The target is a DUF3617 family protein from an Alphaproteobacteria bacterium.

Target sequence: MQNRSAIPLSMVLLATLTASSASFAEDDFPLVGTYTENQPCKAGASDPNVSRVKITPTEIDSVFGLCTILQKKREGNTFAVHVDCKGPGGQMLGDVTFTMRDDKTVDFSDQDQTYNAVLYKCP

Starting minibinder: MSERERRRARREFRRALREFRERVPVEELPPGERRFFEQAMERPPRSPGQRRFIIQFFEAIAEERARQ

Every structure and every change in binding described here is a computed prediction, with nothing measured.

The first mutant changes the binder's Q to L at position 50, in helix 3, where the glutamine rests against the target's M92. Following this replacement, predicted binding is greatly enhanced, and it becomes the best design so far. Leucine keeps M92 and also reaches the target's D112, while in the binder's nearby loop P45 settles against D112 and S47 hydrogen-bonds to the target's Q111. A nonpolar side chain probably suits the methionine better and may help seat the loop.

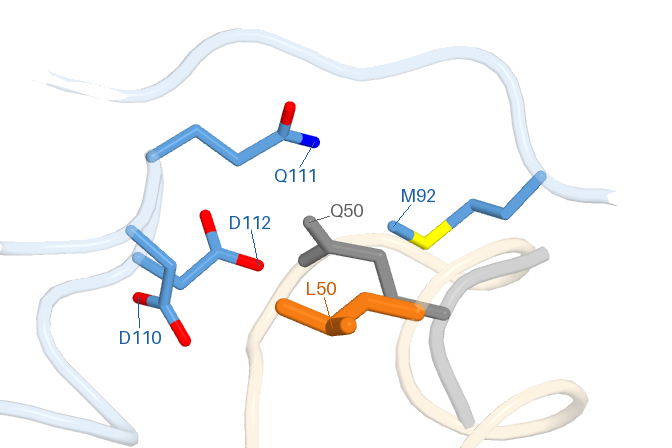
Q to L at position 50 beside the target's M92 and D112, with the old side chain gray, the new one orange and target residues blue. In every panel, a dashed line is a polar contact in that particular model; the text counts only contacts that most of the models share.

Next come R to E at position 15, in helix 1, and A to S at position 40, in helix 2. The arginine has no lasting contact with the target, and the alanine only grazes its T114. In our computational screen, the pair is predicted to strengthen binding, and both are kept. Neither new residue adds a contact, though the binder's R43 gains a hydrogen bond to the backbone of T114. That bond may help, but we cannot tell which replacement matters.

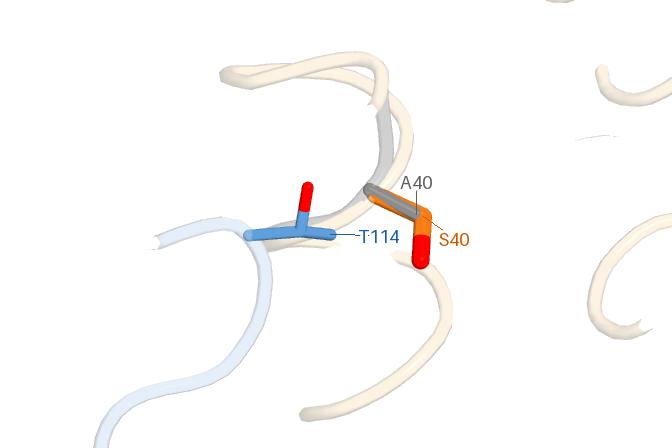
A to S at position 40, near the target's T114.

Another mutant combines F to L at position 53 with I to Q at position 54, both in helix 3. The phenylalanine lies across the target's G89, G90 and M92, and the isoleucine brushes T114. From what the model says, this likely diminishes binding severely, so it is dropped. No reliable bound structure emerges. Losing a flat ring over the exposed glycine backbone could be costly, but so could making position 54 polar.

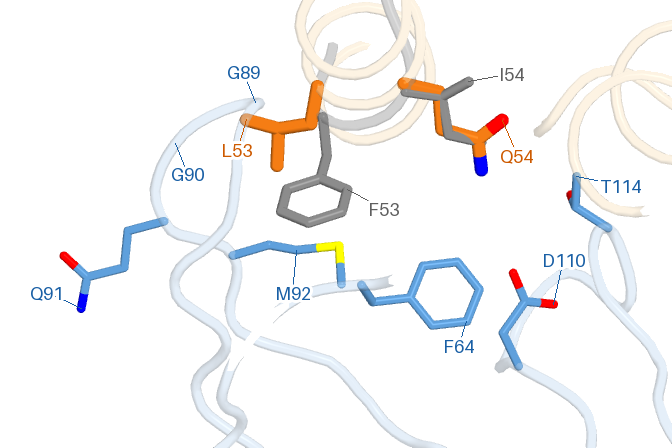
F to L at position 53 and I to Q at position 54, with the target's G89, G90, M92 and T114.

In helix 2 we have F to L at position 36, where the ring sits against the target's F64 and Y115. Carrying leucine, the modelled complex appears about as stable as the best design so far, and F36 stays. Leucine touches both aromatic partners, suggesting that hydrophobic bulk is enough here even without a ring.

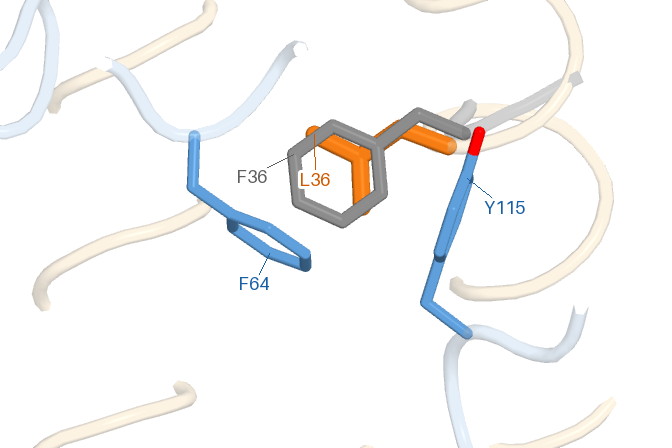
F to L at position 36, beside the target's F64 and Y115.

Now take L to S at position 50, where leucine contacts the target's M92 and D112. If serine is introduced, binding is expected to weaken sharply, so leucine remains. Serine hardly reaches either residue. The binder's loop also suffers: P45 leaves the target's T114, R46 loses its backbone hydrogen bond to D112, and S47 loses its bond to Q111. Position 50 seems to need enough bulk to support this whole patch.

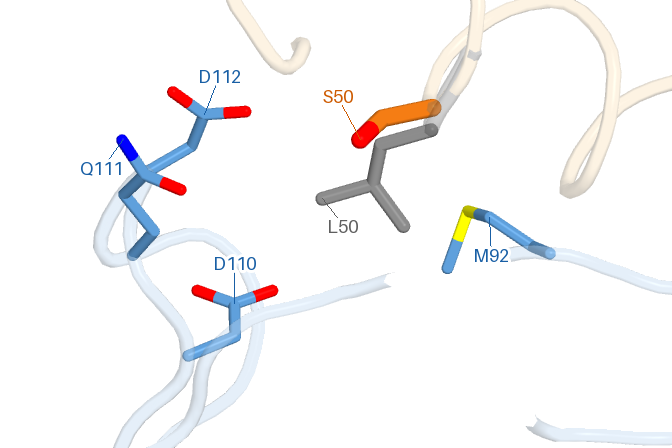
L to S at position 50, with the target's M92, Q111 and D112.

One residue earlier is G to T at position 49, where the glycine just skims the target's M92. Following this replacement, computed binding is essentially unaltered, and it is not adopted. Threonine does pack against M92, but the binder's S47 loses its hydrogen bonds to the target's Q111 and D112. The gain and the loss may cancel.

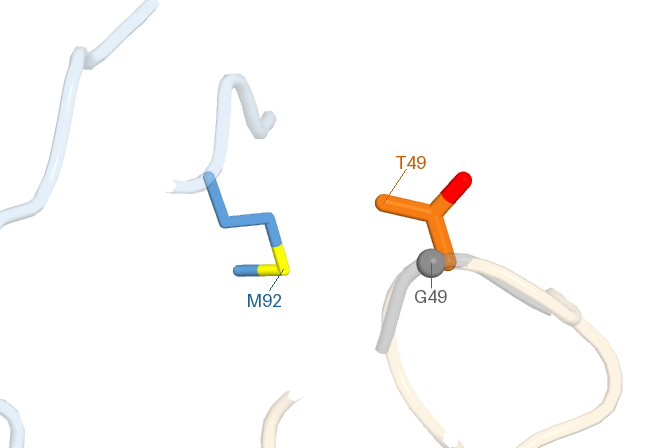
G to T at position 49, next to the target's M92.

The next replacement is P to S at position 31, a helix 2 residue that leans on the target's N49. Our screen predicts little change in binding, and proline stays. Serine hydrogen-bonds to the backbone of N49, apparently an even trade for the proline's packing.

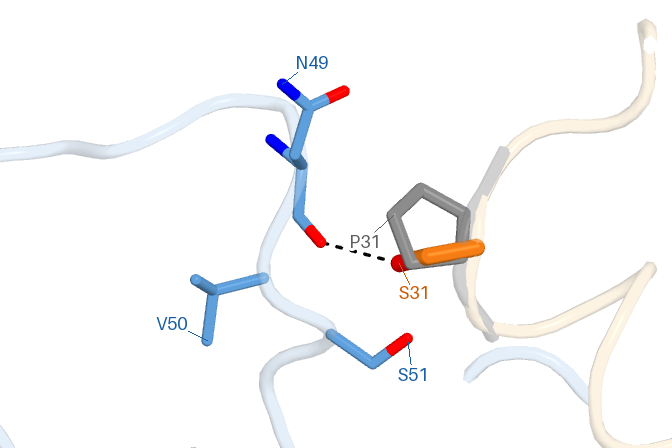
P to S at position 31, near the target's N49, V50 and S51.

Further along that helix is R to T at position 35, where the arginine lies against the target's Y115. From what the model says, this likely has no real effect on binding, and it is set aside. Threonine makes only glancing contact with Y115, so the arginine's packing seems to be worth little overall.

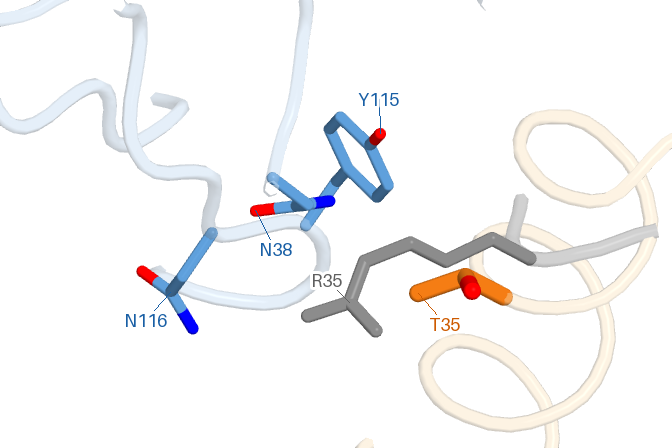
R to T at position 35, with the target's N38, Y115 and N116.

The same arginine, still against the target's Y115, is then changed another way: R to S at position 35. Carrying serine, the modelled complex appears more stable, and this becomes the best design so far. Like threonine, serine scarcely touches Y115, and the contacts do not explain why it does better.

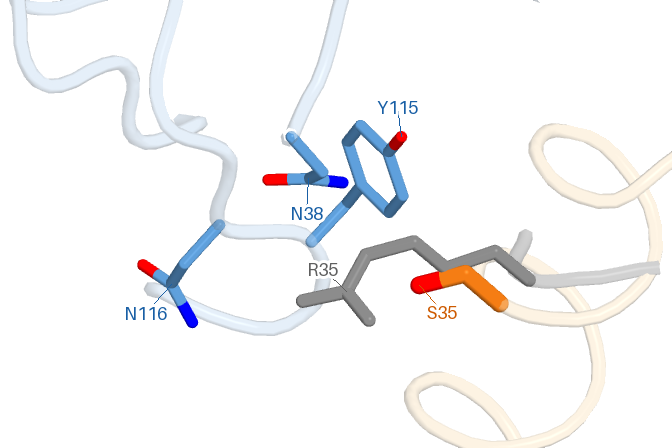
R to S at position 35, with the target's N38, Y115 and N116.

With L to Q at position 50, the starting residue returns in place of a leucine that now contacts the target's M92, D110 and D112. If glutamine is put back, binding is predicted to weaken greatly, so it is rejected. Glutamine keeps M92 and hydrogen-bonds to D110, and the binder's R46 packs against D112. However, P45 loses D112, and S47 loses its bonds to Q111 and D112. This mirrors the first mutant and supports the idea that leucine helps hold the loop against the target.

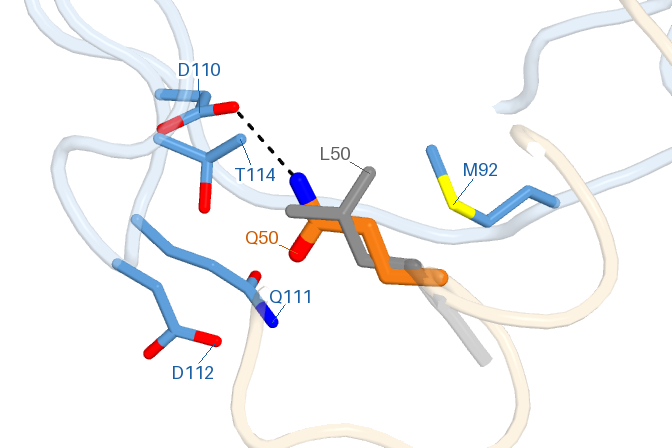
L to Q at position 50, with the target's M92, D110, Q111 and D112.

Within that loop comes R to Y at position 46, a residue whose backbone hydrogen-bonds to the target's D112. Following the replacement, predicted binding is much the same, and arginine stays. Tyrosine makes the same bond, which makes sense for a contact that does not use the side chain.

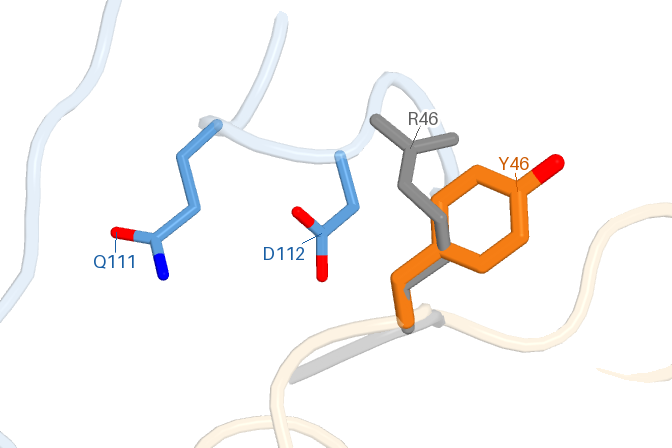
R to Y at position 46, near the target's Q111 and D112.

The next mutant has F to K at position 36 and L to K at position 50. The phenylalanine packs against the target's F64 and Y115, and the leucine against M92, D110 and D112. In our screen, the pair is predicted to weaken binding drastically and is discarded. The model cannot place this binder with confidence. Burying charges at two hydrophobic contacts is the probable cost, despite the aspartates near position 50, but either lysine could be responsible.

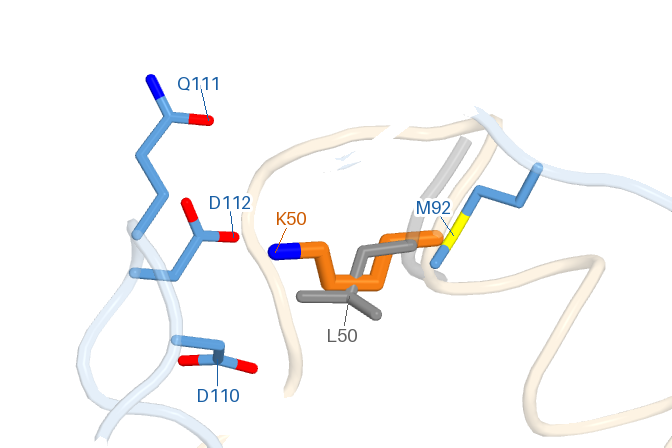
L to K at position 50, with the target's M92, D110 and D112.

Then come L to H at position 50 and F to N at position 53. The leucine sits against the target's M92, D110 and D112, and the phenylalanine covers G89, G90 and M92. From what the model says, the combination likely leaves binding about where it was, and it is not carried forward.

Histidine gives up M92 but hydrogen-bonds to both aspartates and packs against them and the target's Q111. Asparagine keeps only M92. Elsewhere, the binder's Q56 leaves G89, while its P31 and I61 pick up the target's V50 and P88, respectively. The new polar bonds may offset the lost packing, so leucine and phenylalanine are not the only workable pair here.

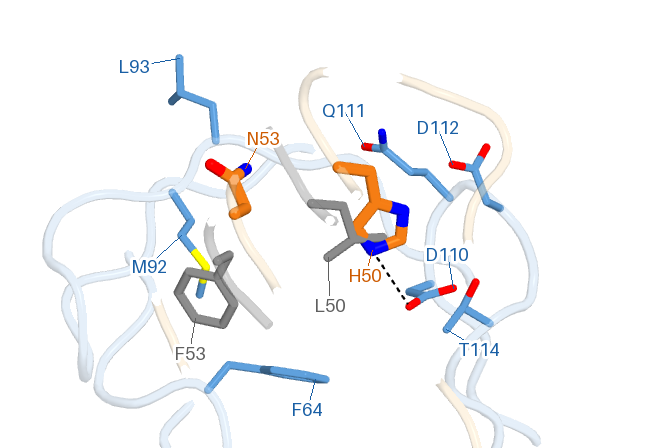
L to H at position 50 and F to N at position 53, with the target's M92, D110, Q111 and D112.

Another pairing is S to R at position 35 with Q to G at position 56. The serine grazes the target's Y115, and the glutamine, in helix 3, rests on G89. Carrying both, the modelled complex appears less stable than the best design so far, which stands. Arginine only brushes the target's N38 and Y115, and glycine only brushes P88 and G89. The binder's R46 gains a salt bridge to D112, but its E33 leaves V63. Undoing the earlier serine gain could explain the drop, as could glycine's reduced packing and its tendency to loosen helices.

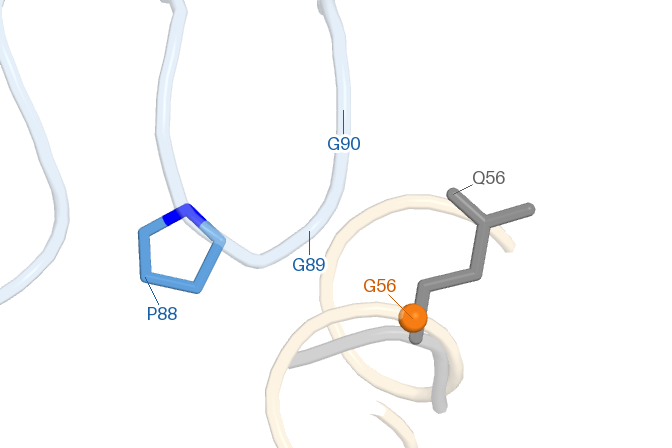
Q to G at position 56, with the target's P88, G89 and G90.

Next door is F to I at position 57, whose ring spans the target's V63, F64 and P88. If isoleucine is introduced, binding is expected to weaken greatly, so phenylalanine is retained. Isoleucine reaches only F64, and the binder's E33 also loses V63. New contacts, from the binder's F53 to C85 and Q91 and from its R46 to D112, do not compensate. The shorter, branched side chain is probably unable to fill this hydrophobic site.

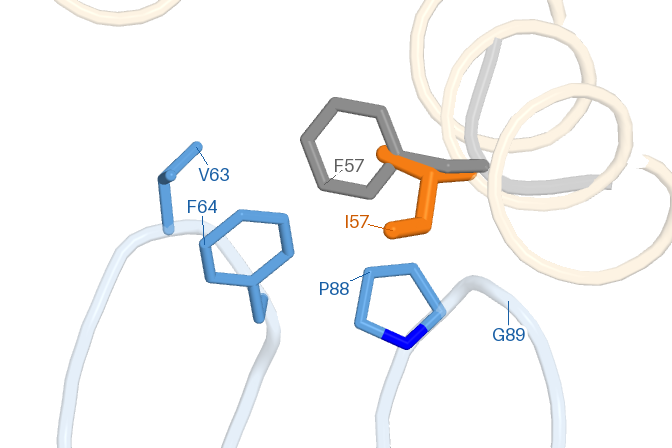
F to I at position 57, with the target's V63, F64 and P88.

Back in helix 2 is F to Y at position 36, against the target's F64 and Y115. Following this replacement, computed binding is about unchanged, and F36 stays. Tyrosine keeps both contacts. Together with the leucine result, this suggests that the site accepts various large, mostly nonpolar side chains.

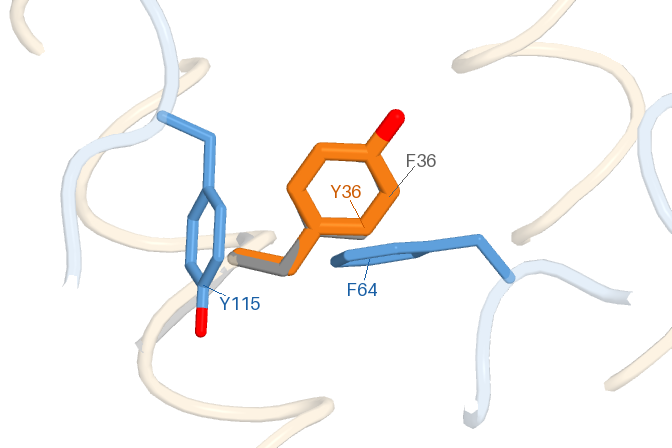
F to Y at position 36, beside the target's F64 and Y115.

A turn along the helix is Q to T at position 39. The glutamine packs against the target's Y115 and hydrogen-bonds to the backbone of N116. Our screen predicts much weaker binding, and the mutant is dropped. Threonine loses both contacts and bonds to the backbone of T114 instead, while the binder's R43 loses its side-chain bond to that backbone and S47 loses a bond to D112. Glutamine's length seems necessary to lie along the tyrosine and still reach N116.

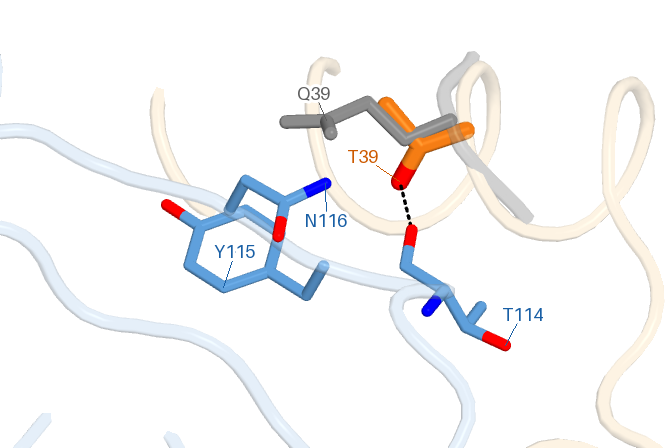
Q to T at position 39, with the target's T114, Y115 and N116.

The best design overall carries R to E at position 15, R to S at position 35, A to S at position 40 and Q to L at position 50. It is predicted to bind far better than the starting design, with a confidently modelled interface.

Final sequence: MSERERRRARREFREALREFRERVPVEELPPGERSFFEQSMERPPRSPGLRRFIIQFFEAIAEERARQ

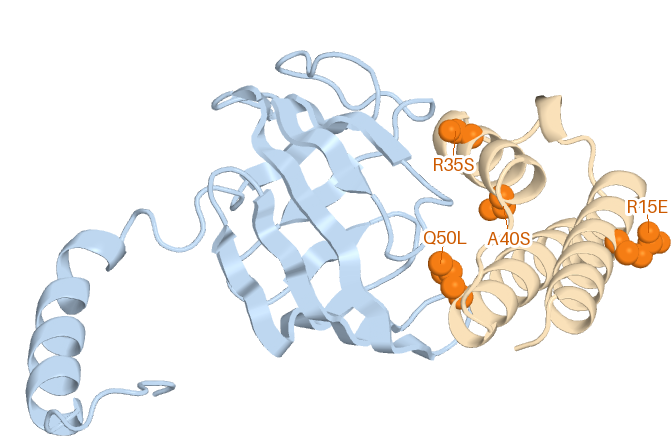
The final complex, with the target pale blue, the binder pale orange and side chains that differ from the start as orange spheres.

For this target, the predictions favor hydrophobic packing on either side of a hydrogen-bonded loop. They favor leucine at binder position 50, against the target's M92, D110 and D112, and phenylalanine at 57, across V63, F64 and P88. Position 36 takes F, L or Y against the target's F64 and Y115, and position 39 prefers the reach of glutamine. Phenylalanine at 53 covers the target's G89, G90 and M92, although asparagine there does comparably when paired with histidine at 50.

The binder's loop from R43 to S47 is best kept against the target's Q111 to T114, since several of the largest predicted losses come with broken hydrogen bonds there. Serine is favored at 35 for unclear reasons, while 31, 46 and 49 tolerate the replacements tried. The predictions argue against serine or glutamine at 50, isoleucine at 57 and threonine at 39. They also disfavor lysines at both 36 and 50, leucine at 53 with glutamine at 54, and arginine at 35 with glycine at 56.